The target is a peptidase C39-like domain-containing protein from Alphaproteobacteria.

Target sequence: MTALRFSLADVEVAHDKWGANCGPAALAAVCGLTLDQVRSHLNGFTAKGYTNPTMMFRALDSLGVAWQRRSDSRWPDHGLARIQWEGPWTAPGVPIRARYRHTHWVGSWHSSRNGVGIFDVNAMNSGGWIALRDWERITVPWILQECVPRASGTWHITHAIEVP

Starting antibody Fv, with VH and VL each numbered sequentially: VH: QVQLVQSGAEVQKPGASVKVSCKASGYTFTKNAINWVRQATGQGLEWMGWMLPTNGVAGYAQKFQGRVTLTRNTSISTAYMELTSLRSEDTAVYYCATTDRSLPPRKRPFAYWGQGTLVTVSS VL: DIQLTQSPSSLSASVGDSVTITCRASQGISSRLAWYQQRPGKVPEVLIYAASNLQSGVPSRFSGSGSGTDFTLTISSLQPEDVATYYCQKSGGEFYTFGQGTRLEIK

Predicted complex (target, then binder):
Amino acid sequence: MTALRFSLADVEVAHDKWGANCGPAALAAVCGLTLDQVRSHLNGFTAKGYTNPTMMFRALDSLGVAWQRRSDSRWPDHGLARIQWEGPWTAPGVPIRARYRHTHWVGSWHSSRNGVGIFDVNAMNSGGWIALRDWERITVPWILQECVPRASGTWHITHAIEVP
Amino acid sequence: QVQLVQSGAEVQKPGASVKVSCKASGYTFTKNAINWVRQATGQGLEWMGWMLPTNGVAGYAQKFQGRVTLTRNTSISTAYMELTSLRSEDTAVYYCATTDRSLPPRKRPFAYWGQGTLVTVSS
Amino acid sequence: DIQLTQSPSSLSASVGDSVTITCRASQGISSRLAWYQQRPGKVPEVLIYAASNLQSGVPSRFSGSGSGTDFTLTISSLQPEDVATYYCQKSGGEFYTFGQGTRLEIK
């Protein structure tokens, strides 16, 4: 994986200036770009405050980045993953539109030696890229405790995008 | 109403360990992280770490990594802070604290504090 | 790690004065800043959260401002009970940091 081209301070400035959050940060981390470099490729983000899958696909196209969505929703060898946090909104019988609440973007990278690494903007105090084990054991519990009311504690990948 | 009640003062020798308890009431114990803060006599506040009661996961300030262990017992709504290899500069009041979850994550100060536990380390 | 530096380290003022305490972060922290009051012999109490929001029950003579790296706590019409040490704190998110404190005395 490539070293980040932005710091925790850069994340805070970008958040203040244009609302950068997990979507823009994951895209910048995976593509080896600064937060400012991805800003113009996320059309409509400033007005919306989130990155849906269509926006992410368009950003990758606009950046000239080759990408392919995985059919099996496993961690990309290098790329982006969209996480659905689970809870009452994902229970059987809930309308599909309501089920897309509480989602999150991360980067992933697979090393044959070290296994899966995860980029998460919430892990910037630890360098942003962390081992999958630490993401599952520390970062995810923290996100769910602090940011996702009524979370069940589980999650799944909705979109897994290879960025060779 | 939210209340955090801590165990009593401790006197310890250098090299020993201490374990401070913090019993929570007035809210569902597992809904809030428990934070630990210390204050040496005449000095400022120093954040030590947090513990998530739901699953016992803890995160630590770098200077305390390896010496502090944060735990809980959910059946009695009690959090614990254990500090090992004590030295004289660990003499301080130790506080547990928690947040108000009615606020968004970026807006959550430590709204509720325990009364503090004095730990004295002397030879 | 993020460092918070408060200024001044101590100050003395008269009842009725307006005083300002500043907190500077070594890196941008958006509005992730809280202010606490610790009266002598008491536990810390939150005054301000998210840089500028007054905690419930706190007198309106306390106010906070700032974003990014530079933050202020203002106490207007200082009262005798405001004798305390004041702390800023980087809050919200995964890790917390306190400033070194500002001791306020009444002349």
């Amino acid at each position: 994986m490539t070293a980040l081209r932005f710091s925790l301070a850069d994340v805070e400035v970008a958040h203040d200036k244009w609302g950068a959050n997990c979507g823009p940060a994951a895209l910048a981390a995976v593509c080896g770009l600064t937060l400012d470099q991805v800003r113009s490729h996320l059309n409509g983000f400033t007005a919306k405050g989130y990155t849906n899958p269509t926006m992410m696909f368009r950003a990758l196209d606009s950046l000239g980045v080759a990408w392919q969505r995985r059919s099996d929703s496993r961690w990309p060898d290098h790329g982006l993953a969209r996480i659905q946090w689970e809870g009452p909104w994902t229970a059987p019988g809930v309308p599909i539109r309501a089920r897309y609440r509480h989602t999150h973007w991360v980067g992933s990278w697979h090393s044959s030696r070290n296994g899966v690494g995860i980029f998460d903007v919430n892990a910037m105090n630890s360098g942003g890229w962390i081992a999958l084990r630490d993401w599952e054991r520390i970062t995810v519990p923290w996100i769910l405790q602090e940011c996702v009311p009524r979370a069940s504690g589980t999650w799944h990948i909705t979109h897994a995008i290879e960025v060779p | 109403q939210v209340q955090l009640v801590q165990s009593g003062a401790e006197v310890q020798k250098p090299g020993a360990s201490v374990k401070v308890s913090c019993k929570a009431s007035g809210y569902t114990f597992t809904k809030n992280a428990i934070n630990w803060v210390r204050q040496a006599t005449g000095q400022g506040l120093e954040w030590m770490g947090w513990m998530l009661p739901t699953n016992g996961v803890a995160g630590y300030a770098q200077k305390f990594q390896g010496r502090v262990t944060l735990t809980r017992n959910t059946s009695i709504s009690t959090a614990y802070m254990e500090l090992t290899s004590l030295r004289s500069e660990d003499t301080a009041v130790y506080y547990c604290a928690t947040t108000d979850r009615s606020l968004p994550p970026r807006k959550r100060p430590f709204a509720y504090w325990g009364q503090g536990t004095l730990v004295t380390v002397s030879s | 790690d993020i460092q918070l530096t408060q200024s001044p380290s101590s100050l003395s003022a008269s009842v009725g004065d307006s005083v300002t305490i500043t907190c500077r972060a070594s890196q941008g922290i958006s509005s992730r800043l809280a202010w606490y009051q610790q009266r002598p012999g008491k536990v810390p109490e939150v005054l301000i959260y998210a840089a500028s929001n007054l905690q419930s029950g706190v007198p309106s003579r306390f106010s906070g401002s700032g974003s990014g790296t530079d933050f202020t706590l203002t106490i207007s019409s200082l009262q005798p009970e405001d004798v305390a040490t004041y702390y800023c704190q980087k809050s919200g998110g995964e890790f917390y940091t306190f400033g070194q404190g500002t001791r306020l005395e009444i002349k």

All structures and binding changes described here come from computer prediction, and none was measured in the laboratory.

## Mutant 1: VH p.Val57Arg

If VH p.Val57Arg were made in the starting design, binding to the target would probably be compromised. Val57, in CDR-H2, rests against the target's Ile138 and Pro141, nonpolar residues on neighbouring turns of a helix. The mutant cannot be placed on the target with confidence, so the contacts of arginine are unknown. A long, charged side chain is plausibly a poor substitute for a compact hydrocarbon on this surface.

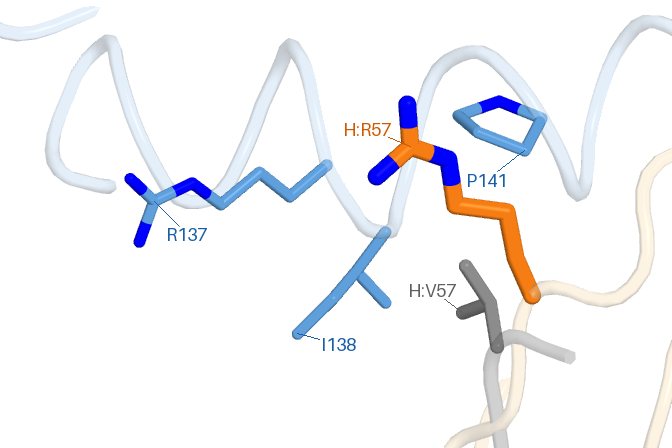
VH p.Val57Arg beside target Arg137, Ile138 and Pro141, with the old side chain in gray, the new one in orange and the target's residues in blue. Each close-up shows one of several predicted models, with close polar atoms joined by dashes; a bond that most other predictions lack is treated as absent in the text.

## Mutant 2: VH p.Lys31Pro and p.Arg108Tyr

When introduced together, VH p.Lys31Pro and p.Arg108Tyr are predicted to impair binding. Lys31, in CDR-H1, hydrogen-bonds through its backbone to target Gln145. Arg108, in CDR-H3, forms a salt bridge with target Glu146 and a hydrogen bond to that residue's backbone. No reliable binding mode emerges for the mutant. Proline may distort the loop, and tyrosine cannot form the salt bridge, so either replacement could be responsible.

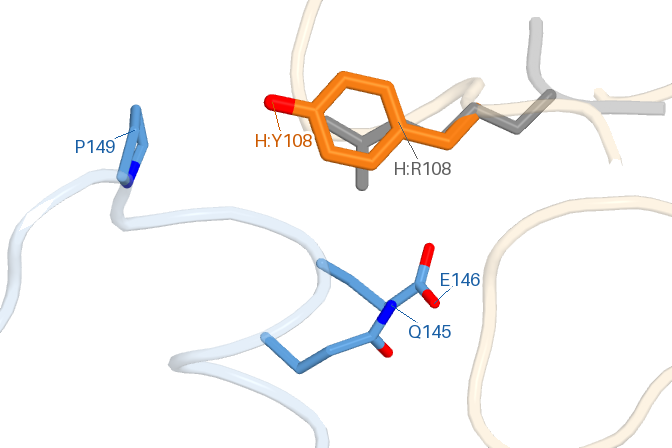
VH p.Arg108Tyr with target Gln145, Glu146 and Pro149.

## Mutant 3: VH p.Arg101Glu

The VH p.Arg101Glu variant, modelled in complex with the target, is seemingly a weaker binder than the starting design. Arg101, in CDR-H3, donates a hydrogen bond to the backbone of target Gln145. The mutant's position on the target is uncertain, but a glutamate side chain cannot normally donate such a bond. It would also bring negative charge close to target Glu146, which may add repulsion.

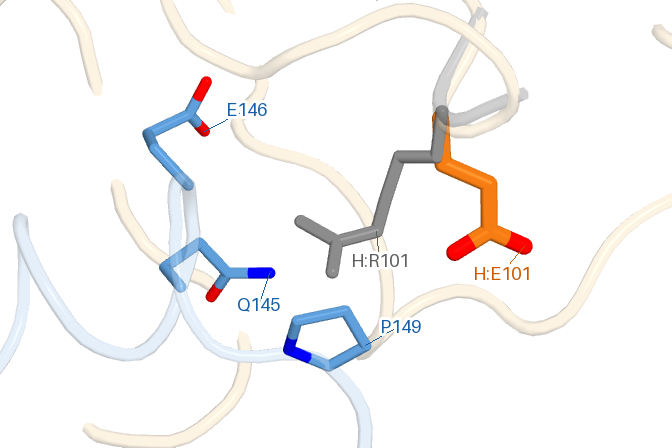
VH p.Arg101Glu, superimposed on the earlier design's pose, with target Gln145, Glu146 and Pro149.

## Mutant 4: VH p.Val57Pro

For VH p.Val57Pro, the predicted effect on binding is unfavorable. Valine's packing against target Ile138 and Pro141 gives way to a complex too uncertain to interpret. Proline is nonpolar and similar in size, so those properties alone do not appear sufficient. Its ring restricts the backbone and removes an amide hydrogen, which could disturb the shape of CDR-H2.

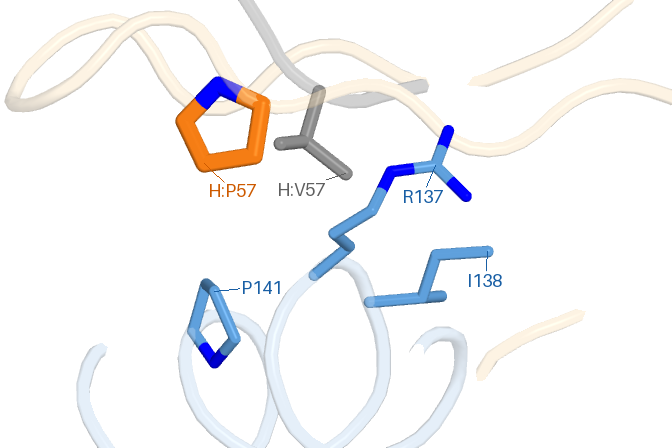
VH p.Val57Pro with target Arg137, Ile138 and Pro141.

## Mutant 5: VH p.Leu52Tyr and p.Arg106Leu

If VH p.Leu52Tyr and p.Arg106Leu were both made, binding would be expected to suffer. Leu52, in CDR-H2, lies against target Pro141, Trp142 and Gln145, while Arg106, in CDR-H3, forms a salt bridge with Glu12 on another target helix. The mutant has no dependable pose. Tyrosine may be too bulky for leucine's place, and leucine cannot pair with an acidic group, but their effects cannot be separated here.

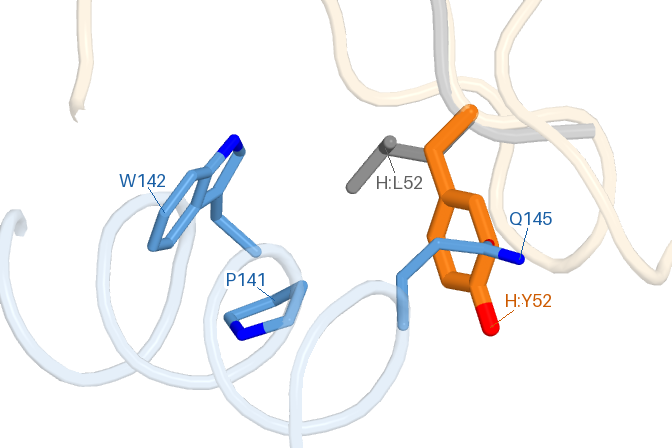
VH p.Leu52Tyr, overlaid on the earlier design's pose, with target Pro141, Trp142 and Gln145.

## Mutant 6: VH p.Val57Gly

Introduced into this binder, VH p.Val57Gly weakens predicted binding. Glycine removes the side chain that covers target Ile138 and Pro141 and makes the backbone more flexible, and again the binder finds no convincing placement. Taken with the arginine and proline mutants, this suggests that the position suits a compact, branched, nonpolar side chain on an ordinary backbone.

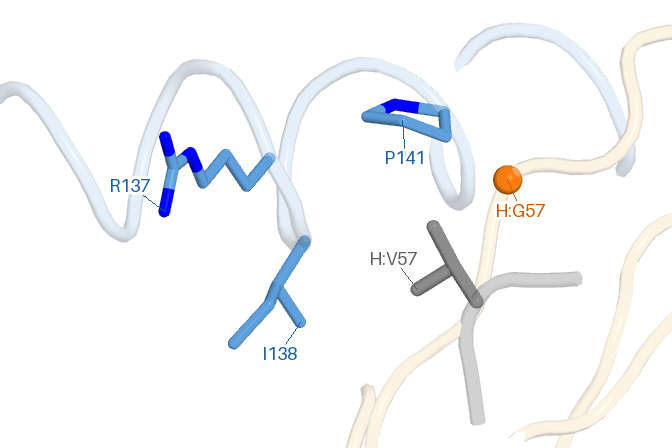
VH p.Val57Gly with target Arg137, Ile138 and Pro141.

## Mutant 7: VH p.Asn32Ser and p.Arg101Ile

The variant carrying VH p.Asn32Ser and p.Arg101Ile is, as modelled, seemingly about as good a binder as the starting design. In CDR-H1, Asn32 only grazes target Gln145, and serine likewise grazes Gln145 and Glu146. Ile101 gives up arginine's hydrogen bond to the Gln145 backbone and makes no consistent contact with the target.

That bond therefore seems dispensable in this setting, although serine could be masking a loss. Glutamate at position 101 may have fared worse because of its charge. Neither replacement is kept, and the starting design remains the best design so far.

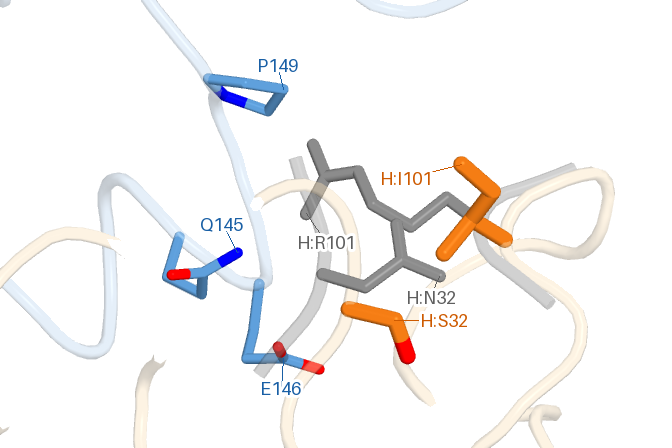
VH p.Arg101Ile and p.Asn32Ser with target Gln145, Glu146 and Pro149.

## Mutant 8: VH p.Pro105Tyr and p.Arg108Glu

Looking at VH p.Pro105Tyr with p.Arg108Glu, the computed verdict on binding is unfavorable. Pro105, in CDR-H3, sits against target Glu146 and Cys147, and Arg108 pairs with Glu146. The new contacts cannot be read from the uncertain complex. Glutamate would turn an attraction into a likely repulsion, while tyrosine adds bulk and removes proline's restraint on the loop. Both mutants lacking Arg108 do worse, but each carries another replacement, so its importance remains an inference.

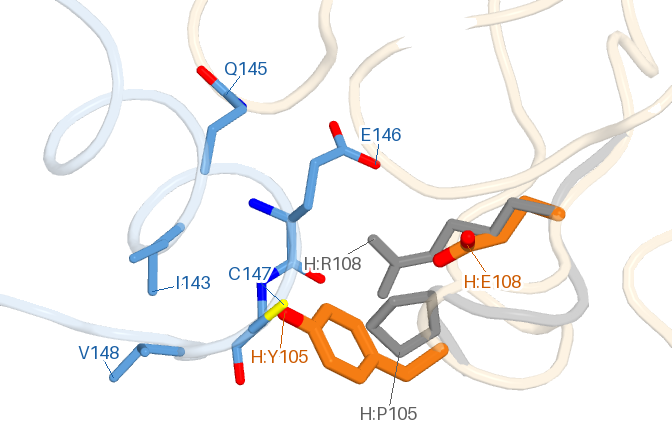
VH p.Pro105Tyr and p.Arg108Glu, superimposed on the earlier design's pose, with target Ile143, Gln145, Glu146, Cys147 and Val148.

## Mutant 9: VH p.Ala33Leu and VL p.Glu94Tyr

If VH p.Ala33Leu and VL p.Glu94Tyr were made together, binding would probably be improved. VH Ala33, in CDR-H1, scarcely reaches target Gln145 and Glu146, whereas the longer leucine packs against Glu146. VL Glu94, in CDR-L3, lies against target Trp142. Tyrosine keeps that contact, extends to target Asn122 and hydrogen-bonds to target Thr139.

Leucine plausibly fills spare room, and an aromatic ring should suit tryptophan better than a carboxylate does, though neither replacement can be credited alone. Both are carried forward in what is now the best design so far.

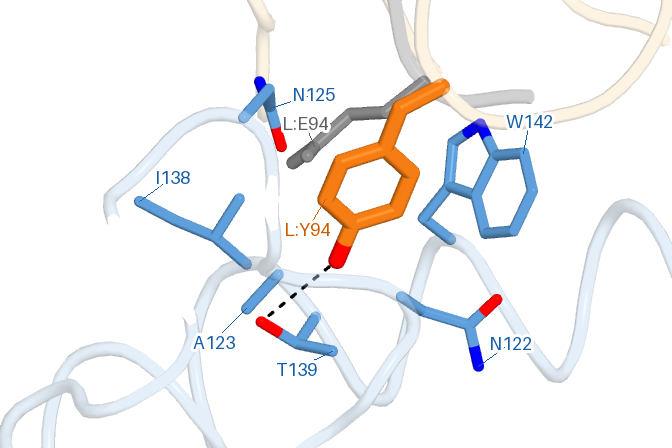
VL p.Glu94Tyr with target Asn122, Ala123, Asn125, Ile138, Thr139 and Trp142.

## Mutant 10: VH p.Leu52Lys

When introduced into the best design so far, VH p.Leu52Lys is predicted to impair binding severely. Leu52 here packs against target Pro141 and Gln145, and with lysine no trustworthy pose is found. Lysine lacks leucine's branched shape and carries a charge that is costly to shield from water. Together with the tyrosine-containing mutant, this points to a preference for a medium-sized aliphatic side chain.

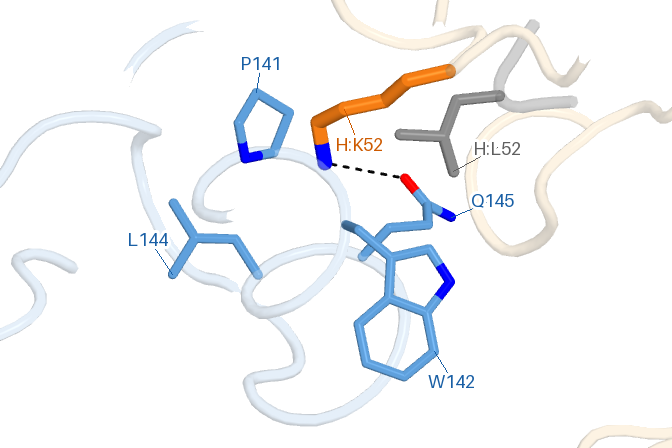
VH p.Leu52Lys with target Pro141, Trp142, Leu144 and Gln145.

## Mutant 11: VH p.Asn32His

The VH p.Asn32His variant, modelled with the target, appears to be a stronger binder than the best design so far. Histidine, like asparagine, only brushes target Gln145. The differences lie nearby, where VH Thr54 gains a hydrogen bond to Gln145 and the backbone of VH Lys31 loses one. The ring may subtly reposition the loops, but the contacts do not clearly explain the gain. His32 is carried forward.

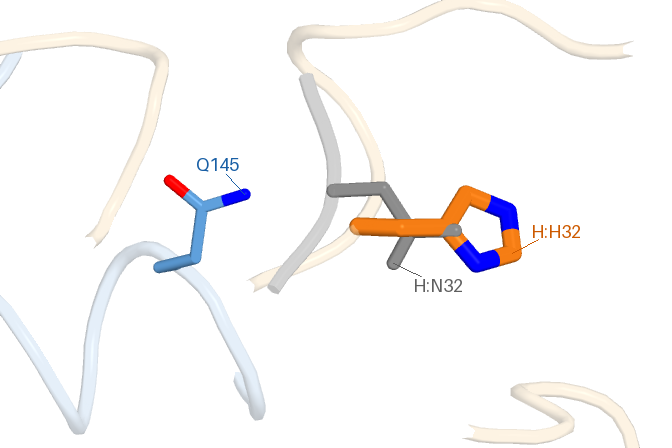
VH p.Asn32His with target Gln145.

## Mutant 12: VH p.Leu33Glu

For VH p.Leu33Glu, the predicted verdict is strongly unfavorable against the best design so far. Leu33 packs against target Glu146, and the glutamate mutant cannot be positioned reliably. Crowding one carboxylate against another is a likely cause, since the uncharged alanine and leucine are both accommodated. The result argues against an acid here without showing how much leucine gains over alanine.

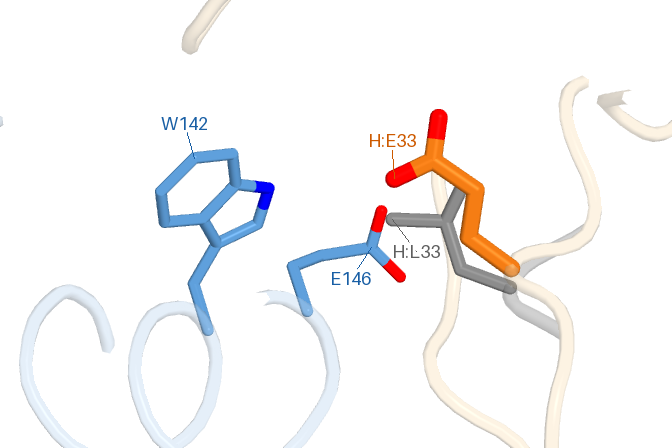
VH p.Leu33Glu, overlaid on the earlier design's pose, with target Trp142 and Glu146.

## Mutant 13: VH p.Arg101Met

If VH p.Arg101Met were made in the best design so far, binding would probably be greatly compromised. Arg101 now forms a salt bridge with target Glu146 as well as its hydrogen bond to the Gln145 backbone. Methionine holds no lasting contact with the target, and VH Pro105 loses its packing on target Cys147. Other contacts appear but evidently do not compensate: the VH Lys31 backbone bonds to Gln145, VH Val57 packs on Ile138, and VL Arg32 pairs with target Asp16.

Isoleucine was tolerated at position 101 alongside Ser32, but in a design where arginine lacked this salt bridge. Arginine may matter more once it pairs with Glu146, although the two hydrophobic side chains also differ in shape.

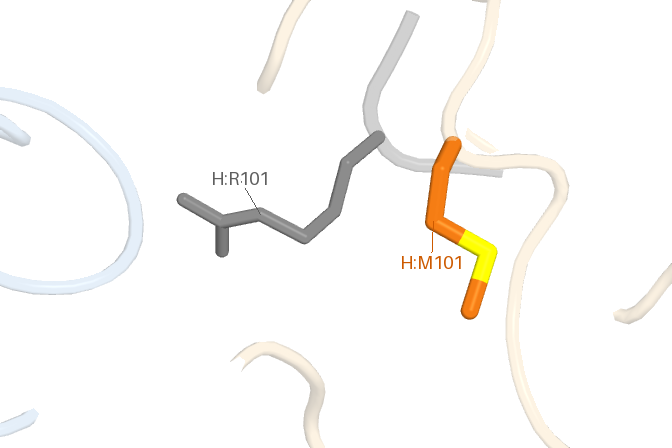
VH p.Arg101Met, with the previous binder superimposed on the new pose and no target residues drawn.

## Mutant 14: VL p.Gly28Tyr

When introduced into the best design so far, VL p.Gly28Tyr greatly improves predicted binding. Gly28, in CDR-L1, makes only glancing contact with target Leu8 and Ala9. Tyrosine lies along the same helix, packing against Glu12, Val13 and Asp16 and hydrogen-bonding to Asp16. It probably suits this mixed surface because its ring covers nonpolar atoms while its hydroxyl can engage a carboxylate.

Elsewhere, VH Val57 shifts from target Pro141 to Ile138, VH Arg108 regains its hydrogen bond to the Glu146 backbone, and VL Tyr94 loses its bond to Thr139. Tyr28 is kept.

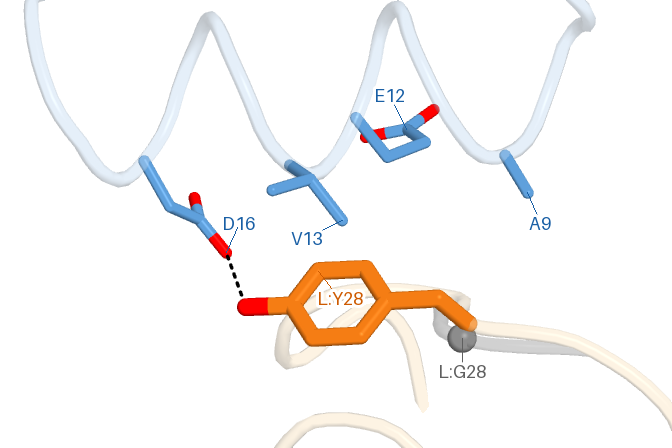
VL p.Gly28Tyr, with the previous binder superimposed on the new pose, beside target Ala9, Glu12, Val13 and Asp16.

## The final design and the target's preferences

The best design overall combines VH p.Asn32His and p.Ala33Leu with VL p.Gly28Tyr and p.Glu94Tyr. It is predicted to bind far better than the starting design, and its interface is modelled with confidence.

Final sequence: VH: QVQLVQSGAEVQKPGASVKVSCKASGYTFTKHLINWVRQATGQGLEWMGWMLPTNGVAGYAQKFQGRVTLTRNTSISTAYMELTSLRSEDTAVYYCATTDRSLPPRKRPFAYWGQGTLVTVSS VL: DIQLTQSPSSLSASVGDSVTITCRASQYISSRLAWYQQRPGKVPEVLIYAASNLQSGVPSRFSGSGSGTDFTLTISSLQPEDVATYYCQKSGGYFYTFGQGTRLEIK

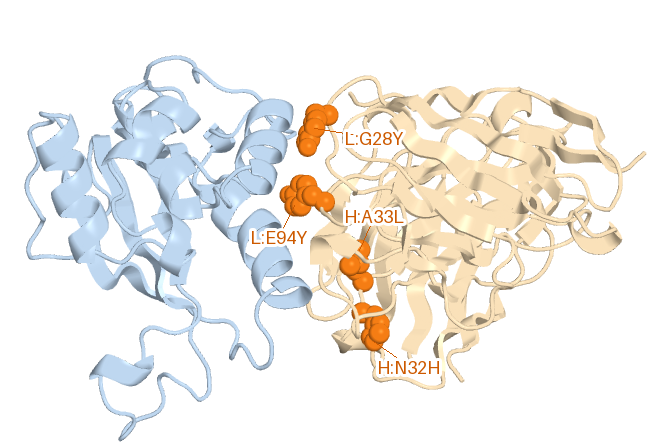
The whole final complex, with the target in pale blue, the binder in pale orange and the side chains that differ from the start as orange spheres.

On the target's helical stretch from Ile138 to Cys147, the predictions favor nonpolar packing. VH Trp50 covers Ile138 and Trp142, VH Val57 meets Ile138, and VH Leu52 lies against Pro141, Trp142 and Gln145. VL Tyr94 adds an aromatic contact with Trp142, and VH Pro105 rests on Cys147. Toward the end of this stretch they favor positive charge and hydrogen bonding, with VH Arg101 and Arg108 pairing with Glu146 and bonding to the target's backbone. Uncharged VH Leu33 packs beside them, the VH Thr30 backbone bonds to Gln145, and histidine is favored at VH 32 for reasons that remain unclear.

On the acidic helix bearing Glu12 and Asp16, the predictions favor tyrosine at VL 28, the clearest gain from a single replacement. Around it, VH Arg106 pairs with both acids, VL Arg32 pairs with Glu12, and VL Ser30 bonds to Asp16.

The predictions argue against acidic side chains near Glu146, at VH 33 and 101 and probably 108, and against giving up Arg101 once it forms its salt bridge. They also disfavor lysine at VH 52 and arginine, proline or glycine at VH 57, where branched aliphatic side chains appear to fit best.